Engineer: The target is Methylated-DNA-[protein]-cysteine S-methyltransferase DNA binding domain-containing protein, from Acidobacteriota: MLLPIERAIRAIPRGKVSTYGAIARAAGFPGAARQVAKVLRRSFGLPWQRVLGAGGEIKLRGDSAIEQRLRLEAEGVRFRGRKVDMKAHEFKALRLKK

The starting antibody Fv, numbered sequentially along each chain, is: VH: EVQLVQSGAEVKKPGESLKISCKGSGYTFTIYRVAWVRQMPGKGLEWMGMIFPRFSYIRYSPSFQGQVTISADKSITTAYLQWSSLKASDTAMYYCARSGDDGANLLAYWGQGTLVTVSS VL: DIVMTQTPLSSPVTLGQPASISCRSSQSLEDDDIFVRLSWLQQRPGQPPRLLIYKGSNRFSGVPDRFSGSGAGTDFTLKISRVEAEDVGVYYCMQSLESPYTFGGGTKVEIK

Computed backbone of the complex, before any changes:
């Protein structure tokens, strides 16, 4: 169950982002946004910086929020205020096809 | 693969300056934090501060603010810890450590340590 | 500053028996219910520290499965299911929720 979510997160390319809800839906578990967070909690080496709250919001606080933004900017991801420009950067083609 | 190689041991006198180094390799230097950690002889670990080299974003522990300078040279993938005037109480092992890939500010990879001895 | 309290200070253990180390923080280490900002480090005699456990319960690469981390909020535990001779050393918990990052006082694991 958690493997499809992990695979969906890894599929997000550099310079693109997704949301907790969108990743859950793409993995076949609509409404399971908390399971996406659980996968990130258990993992190492996943592109955690590419996972955002609804509308492109950074959910982390403090130094972690600063790091997330800095990493995304280094990937060429643009912000509109505190949120990612989702129109430009949302990864629309989340699939689990092998 | 990820490696942090620190400069060699130093024997110094009080009042002298010192700059020790931590060269990172096997990763993109600019996008990971490098922290400095002190271990006094026979004691535990103390986080001194860190640098995020891409943005020259630096944080110091209040215990070390104004007592050391943290910097980096991105062109040679090296972080530095520097004293303008050493004290005998600066005698310690100094480690550099790089942050992890997991969104945590954890210390995933460690240098071998630099022993600094300050005595008259 | 977040205070990290480790117990016990020393844990002499018979080879092959379990060891358990406790770490308590002065405030919750949960970051928006997404991340637990608690790590466990091992420092073998004469060596630099190495990461064992991150985000409260995840084993870092190359760490044997006899090491496990558990806990949430302010109370965390590192367990070694069967202590081996190579496990001798000092273990530290560390919080990375907010600067300055802080360590527990250390727990010395030794073979009795």
């Amino acid at each position: 169950m958690l493997l499809p979510i992990e695979r969906a997160i890894r599929a997000i390319p550099r310079g693109k982002v997704s949301t907790y809800g969108a990743i859950a839906r793409a993995a076949g578990f609509p409404g399971a946004a908390r399971q996406v967070a659980k996968v990130l909690r258990r993992s190492f080496g996943l592109p955690w910086q590419r996972v955002l709250g609804a509308g492109g919001e950074i959910k982390l606080r403090g130094d972690s929020a600063i790091e997330q933004r800095l990493r995304l900017e280094a990937e060429g991801v643009r912000f509109r205020g505190r949120k990612v420009d989702m129109k430009a950067h949302e990864f629309k083609a989340l699939r689990l096809k092998k | 693969e990820v490696q942090l190689v620190q400069s060699g041991a130093e024997v110094k006198k009080p009042g002298e300056s010192l700059k020790i180094s931590c060269k990172g390799s096997g990763y993109t230097f600019t996008i990971y934090r490098v922290a400095w950690v002190r271990q006094m002889p026979g004691k535990g670990l103390e986080w001194m501060g860190m640098i995020f080299p891409r943005f020259s974003y630096i944080r110091y522990s209040p215990s070390f603010q104004g007592q050391v300078t943290i910097s980096a040279d991105k062109s040679i993938t090296t972080a530095y810890l520097q004293w303008s005037s050493l004290k005998a109480s600066d005698t310690a092992m100094y480690y550099c450590a790089r942050s992890g890939d997991d969104g945590a500010n954890l210390l995933a990879y460690w240098g071998q340590g630099t022993l600094v001895t300050v005595s008259s | 500053d977040i205070v990290m309290t480790q117990t016990p200070l020393s844990s002499p253990v018979t080879l092959g028996q379990p060891a358990s180390i406790s770490c308590r923080s002065s405030q919750s280490l949960e970051d928006d219910d997404i991340f637990v900002r608690l790590s466990w480090l091992q420092q073998r005699p004469g060596q630099p520290p190495r990461l064992l456990i991150y985000k409260g319960s995840n084993r870092f690469s190359g760490v044997p499965d006899r090491f496990s981390g558990s806990g949430a909020g302010t109370d965390f535990t590192l367990k070694i299911s069967r202590v081996e001779a190579e496990d001798v050393g000092v273990y530290y918990c560390m919080q990375s929720l907010e600067s300055p990052y802080t360590f527990g006082g250390g727990t010395k694991v030794e073979i009795k």

Analyst: All structures and binding effects here come from computed models of the complex, not from measurements.

Engineer: With H: and L: marking the antibody's heavy and light chains, and target residues unprefixed, what does L:Asn58→Arg in CDR-L2 do?

Analyst: Predicted affinity is essentially unchanged, so the start remains the working design. Asparagine hydrogen-bonds to the Arg41 backbone, whereas arginine only grazes Arg42 and Phe44. L:Phe60 also loses contact with Phe44, without evident cost.

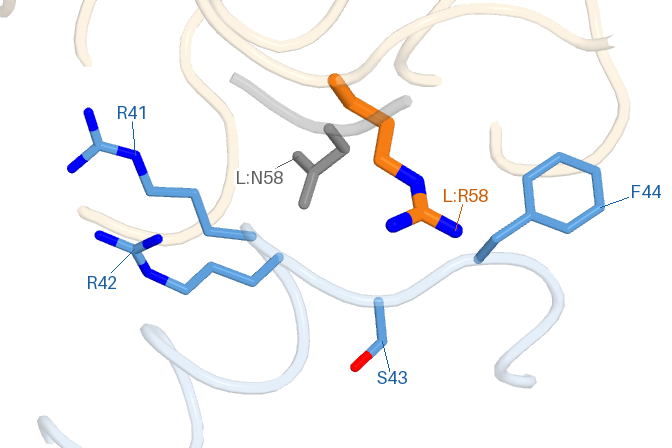
L:Asn58→Arg near Arg41, Arg42 and Phe44, with the old side chain gray, the new one orange and target residues blue. Here and below, any dashes link polar atoms that lie close in one sampled model; the text counts only contacts that most of the models share.

Engineer: What about H:Arg33→Phe in CDR-H1?

Analyst: This variant is predicted to bind far more tightly and becomes the working design. Arginine forms salt bridges with Asp63 and Glu67 and a hydrogen bond to the Asp63 backbone. Phenylalanine instead lies against Glu67 and Leu70. Elsewhere, H:Phe55 reaches Glu73, H:Asp102 hydrogen-bonds to the Gly45 backbone and L:Asp31 to Ser64, while H:Phe52 leaves Glu67. The ring may suit this helix because it covers nonpolar surface without the cost of stripping water from a charge.

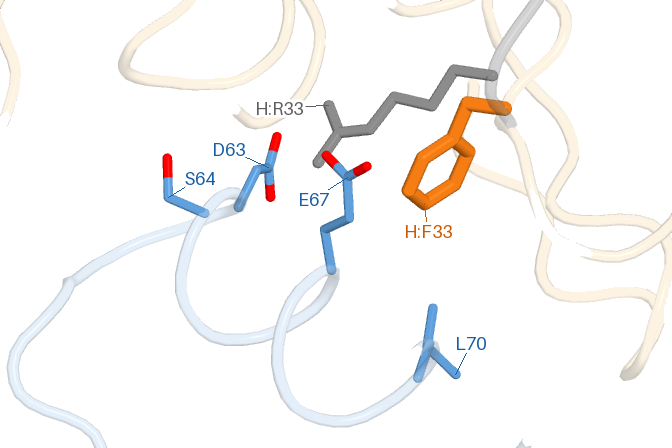
H:Arg33→Phe beside Asp63, Glu67 and Leu70.

Engineer: Back in CDR-L2, how does L:Asn58→Asp fare?

Analyst: Predicted affinity falls, so asparagine stays. The hydrogen bond to the Arg41 backbone gives way to faint contact with Arg41 and Arg42. Arginine loses that bond harmlessly in the earlier variant, so the trouble may be a negative charge near a backbone carbonyl.

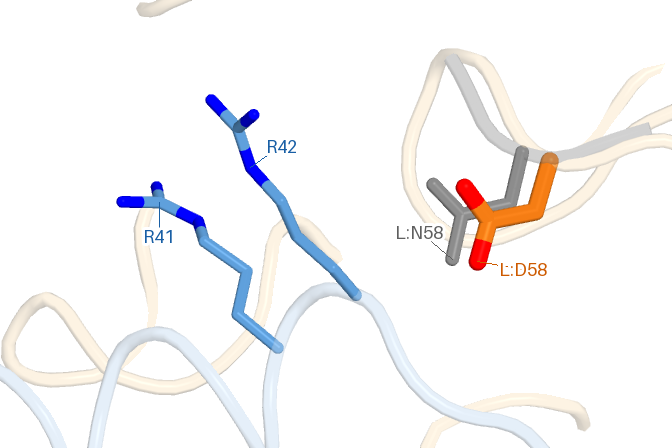
L:Asn58→Asp beside Arg41 and Arg42.

Engineer: And H:Asp101→Thr in CDR-H3?

Analyst: Modelled binding holds level, and the mutation is not kept. Both residues hydrogen-bond to Trp48 through their backbone. Threonine adds bonds to Arg71 and the Gly45 backbone, and H:Leu106 meets Phe44, but L:Phe35 loses Trp48. These changes may offset one another.

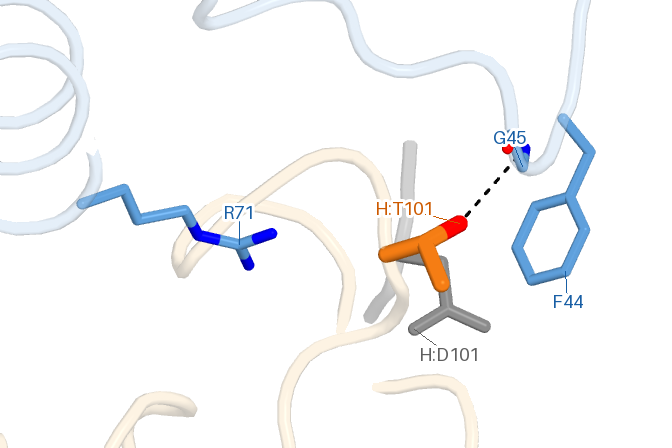
H:Asp101→Thr with Phe44, Gly45 and Arg71.

Engineer: What happens with L:Ser28→Arg in CDR-L1?

Analyst: It is predicted to bind about as tightly, so serine remains. Neither residue makes steady contact with the target. The salt bridge from L:Glu30 to Arg41 disappears with no apparent penalty.

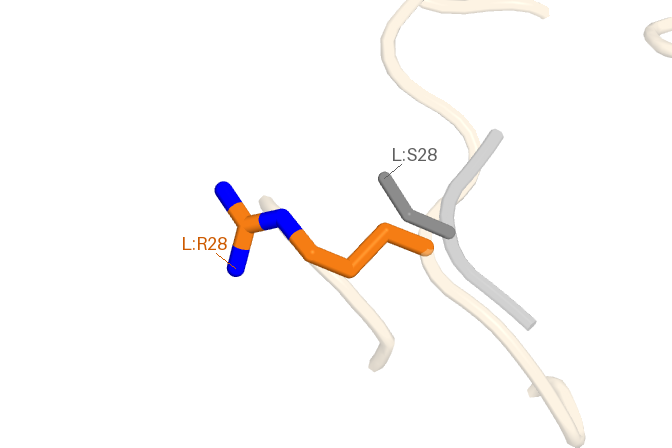
L:Ser28→Arg, with no target residue close enough to draw.

Engineer: How about H:Ala104→Tyr in CDR-H3?

Analyst: Predicted affinity hardly moves, and alanine stays. Alanine only brushes Trp48, Ser64 and Glu67. Tyrosine rests against Asp63, Ser64 and Glu67 and hydrogen-bonds with the latter two. The contacts do not explain why this brings no gain.

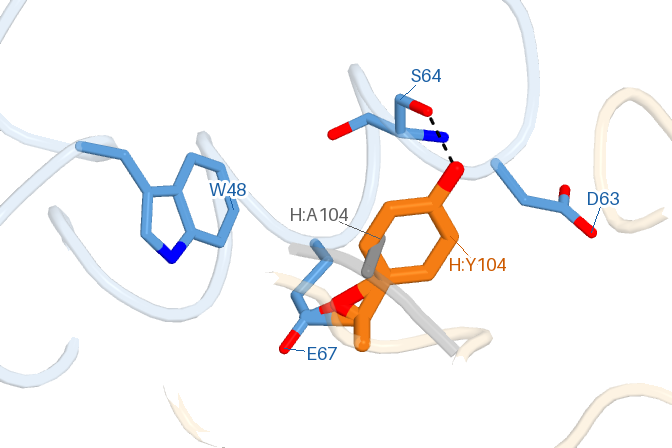
H:Ala104→Tyr among Trp48, Asp63, Ser64 and Glu67.

Engineer: What does the framework mutation L:Tyr54→Ser do?

Analyst: Computed affinity stays similar, and the working design is unchanged. Tyrosine leans on Phe44, which the short serine scarcely reaches, and H:Asp102 loses its bond to the Gly45 backbone. This aromatic contact appears dispensable.

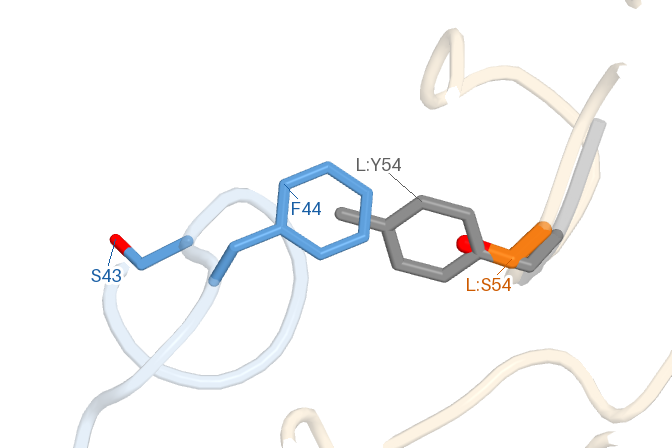
L:Tyr54→Ser near Ser43 and Phe44.

Engineer: And L:Ile34→Trp in CDR-L1?

Analyst: There is no real change in predicted affinity, so isoleucine stays. It contacts Leu60, while tryptophan also spreads over Tyr20, Ala37 and Leu40. However, L:Phe35 loses Arg41 and L:Lys55 loses its bond to the Ser43 backbone, perhaps cancelling the wider coverage.

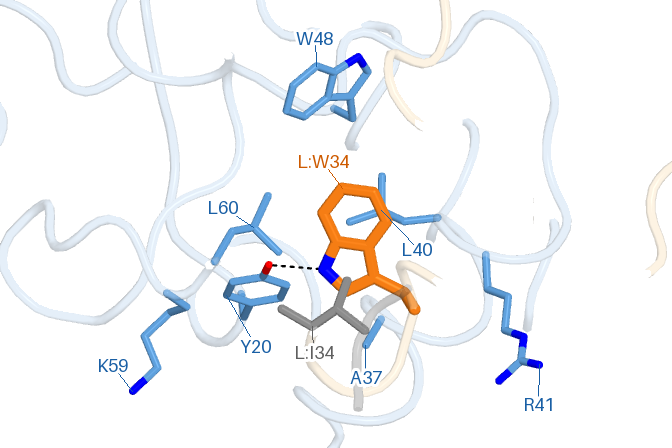
L:Ile34→Trp among Tyr20, Ala37, Leu40 and Leu60.

Engineer: In the same loop, what about L:Asp32→Tyr?

Analyst: The variant is expected to bind much as before and is set aside. Aspartate skims Lys59 and Arg61, whereas tyrosine settles against Tyr20 and Lys59. L:Ile34 gains Leu40, but L:Phe35 loses Leu40 and Arg41, and H:Tyr32 loses Arg71. Contact seems mainly to be redistributed.

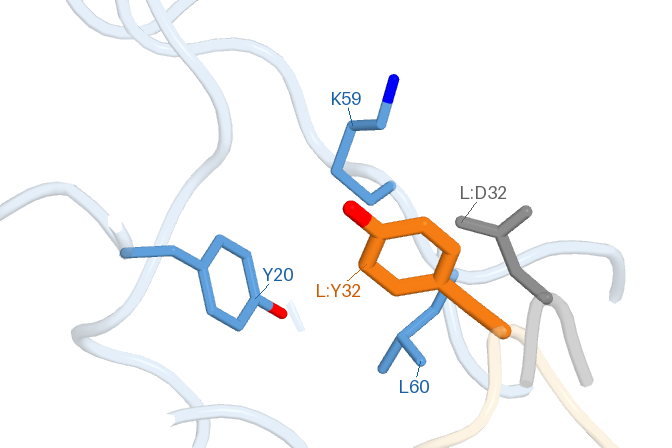
L:Asp32→Tyr near Tyr20, Lys59 and Leu60.

Engineer: How does H:Asn105→Ile in CDR-H3 fare?

Analyst: It is predicted to bind more weakly and is dropped. The asparagine's backbone hydrogen-bonds to Glu67, while isoleucine merely grazes Phe44. H:Asp102 also loses its hold on Phe44 and Gly45. A branched, nonpolar side chain may shift how the loop sits.

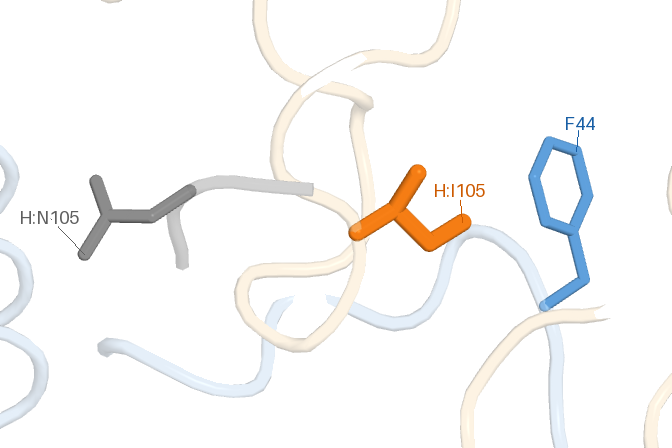
H:Asn105→Ile near Phe44, with the old binder overlaid on the new pose.

Engineer: What about L:Arg37→Tyr in CDR-L1?

Analyst: Predicted affinity rises sharply, making this the working design. Arginine hydrogen-bonds to Ser64, whereas tyrosine rests against it. The H:Ile31 backbone now bonds to Arg71, and H:Asp101 gains contact with Phe44 and a backbone-to-backbone bond with Gly45. Hydrogen bonds from H:Asp101 to Trp48, H:Asp102 to Gly45 and L:Asp31 to Ser64 are lost. A neutral ring may be easier to bury here, though the heavy-chain rearrangement could also contribute.

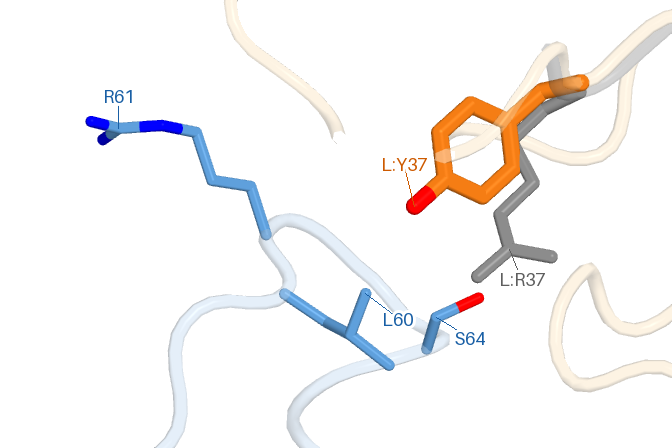
L:Arg37→Tyr beside Leu60, Arg61 and Ser64.

Engineer: What does L:Ile34→Leu do?

Analyst: It leaves predicted affinity about level and is not adopted. Leucine keeps Tyr20, Leu60 and the backbone bond to Arg41, exchanging Ala37 for Lys59. L:Tyr37 gains a hydrogen bond to Ser64, while L:Glu30 and L:Val36 lose Arg41. Together with the tryptophan variant, this suggests that various hydrophobic shapes fit here.

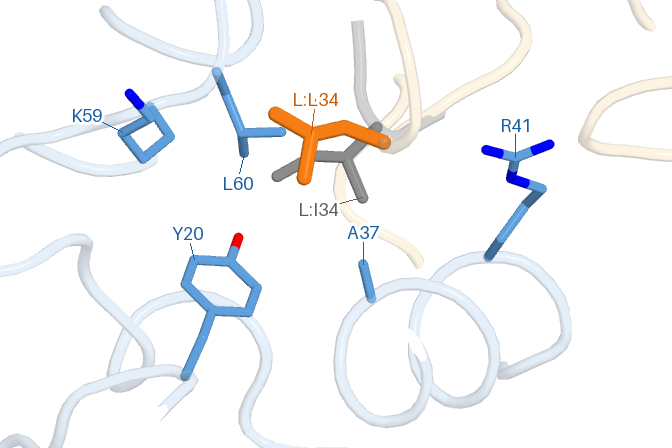
L:Ile34→Leu among Tyr20, Ala37, Arg41, Lys59 and Leu60.

Engineer: And its neighbour, L:Phe35→Lys?

Analyst: Predicted affinity falls steeply, so phenylalanine stays. The ring touches both Leu40 and Leu60, but lysine retains only Leu60. H:Phe33 also loses Leu70, and the bonds from H:Ile31 to Arg71 and H:Asp101 to Gly45 vanish, although H:Asp102 regains Gly45. A charge probably suits this greasy patch poorly and unsettles the wider interface.

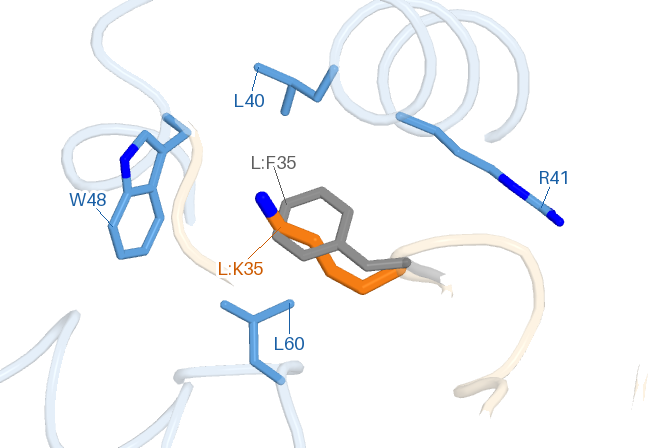
L:Phe35→Lys among Leu40, Trp48 and Leu60.

Engineer: How about H:Tyr57→Trp in CDR-H2?

Analyst: Modelled affinity is much the same, and tyrosine remains. Either ring lies against Ile66 and Leu70, so the larger one reaches no new partner.

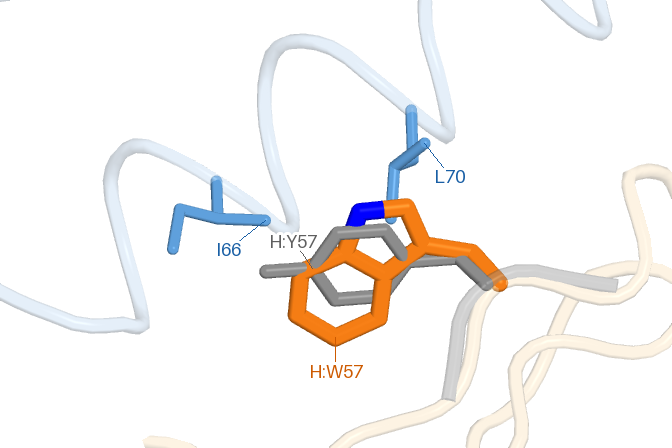
H:Tyr57→Trp beside Ile66 and Leu70.

Engineer: What happens with H:Leu106→Lys in CDR-H3?

Analyst: The variant is predicted to bind more tightly and takes over as the working design. Leucine has no steady target contact. Lysine touches Asp63, hydrogen-bonds to Ser64 and forms a salt bridge with Glu67. Meanwhile L:Asp31 gains Leu60 and H:Ala108 loses Phe44. The long, positive side chain plausibly complements this acidic stretch of helix.

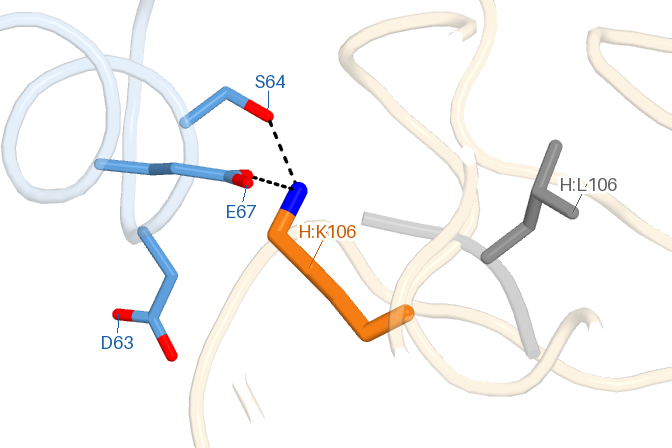
H:Leu106→Lys with Asp63, Ser64 and Glu67.

Engineer: And the charge reversal H:Arg54→Glu in CDR-H2?

Analyst: Predicted binding is effectively unaltered, so arginine stays. Its contact with Ala74 becomes marginal with glutamate, and L:Asp33 gains a salt bridge to Arg41. Charge seems to matter little at this position.

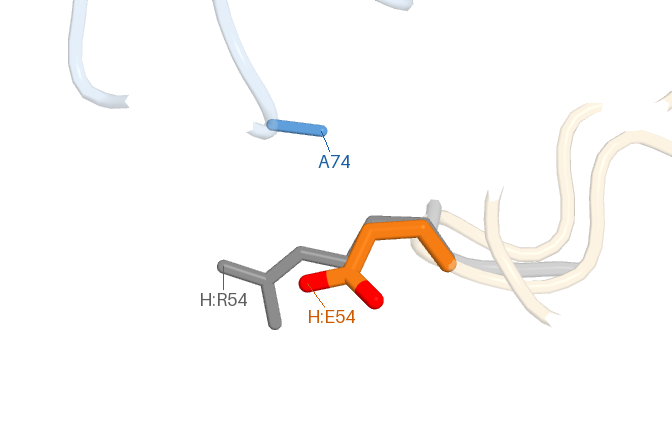
H:Arg54→Glu near Ala74.

Engineer: What about H:Phe52→Leu in that loop?

Analyst: Weaker binding is predicted, and phenylalanine is retained. Its ring spans Leu70 and Arg71, while leucine reaches only Leu70. Hydrophobicity alone seems insufficient without the ring's breadth.

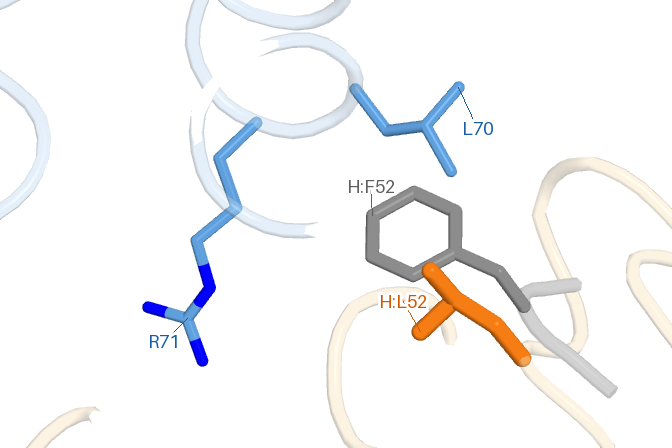
H:Phe52→Leu beside Leu70 and Arg71.

Engineer: Which design ranks best overall?

Analyst: The one carrying H:Arg33→Phe + L:Arg37→Tyr + H:Leu106→Lys, which is predicted to bind far more tightly than the start, with a confidently modelled interface.

Its sequence is: VH: EVQLVQSGAEVKKPGESLKISCKGSGYTFTIYFVAWVRQMPGKGLEWMGMIFPRFSYIRYSPSFQGQVTISADKSITTAYLQWSSLKASDTAMYYCARSGDDGANKLAYWGQGTLVTVSS VL: DIVMTQTPLSSPVTLGQPASISCRSSQSLEDDDIFVYLSWLQQRPGQPPRLLIYKGSNRFSGVPDRFSGSGAGTDFTLKISRVEAEDVGVYYCMQSLESPYTFGGGTKVEIK

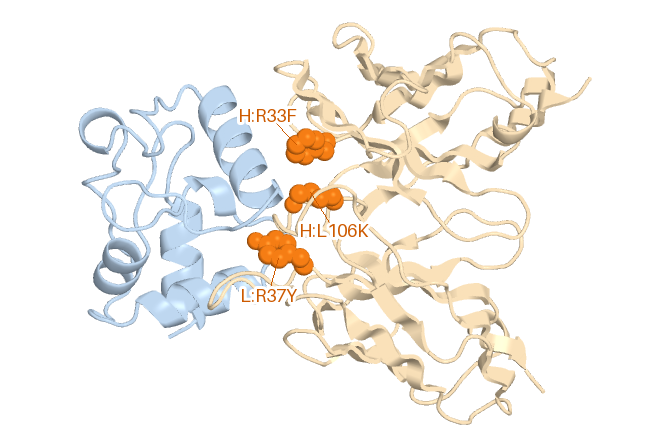
The final complex, with the target pale blue, the binder pale orange and side chains that differ from the start as orange spheres.

Engineer: So what does this target want from a binder?

Analyst: The predictions favor aromatic rings along the helix bearing Leu70: phenylalanine at H:33 and H:52, flanked by H:Phe55 and either tyrosine or tryptophan at H:57. They also favor tyrosine at L:37 against Ser64, and phenylalanine at L:35 against Leu40, Trp48 and Leu60. Positive charge depends on placement. Lysine at H:106 is favored beside Asp63 and Glu67, yet arginines at H:33 and L:37 rank well below rings facing the same stretch.

The models argue against lysine at L:35 above all, and also against leucine at H:52, isoleucine at H:105 and aspartate at L:58. Larger side chains at H:104, L:32 and L:34 touch more of the target without raising predicted affinity, so extra contact alone is a poor guide.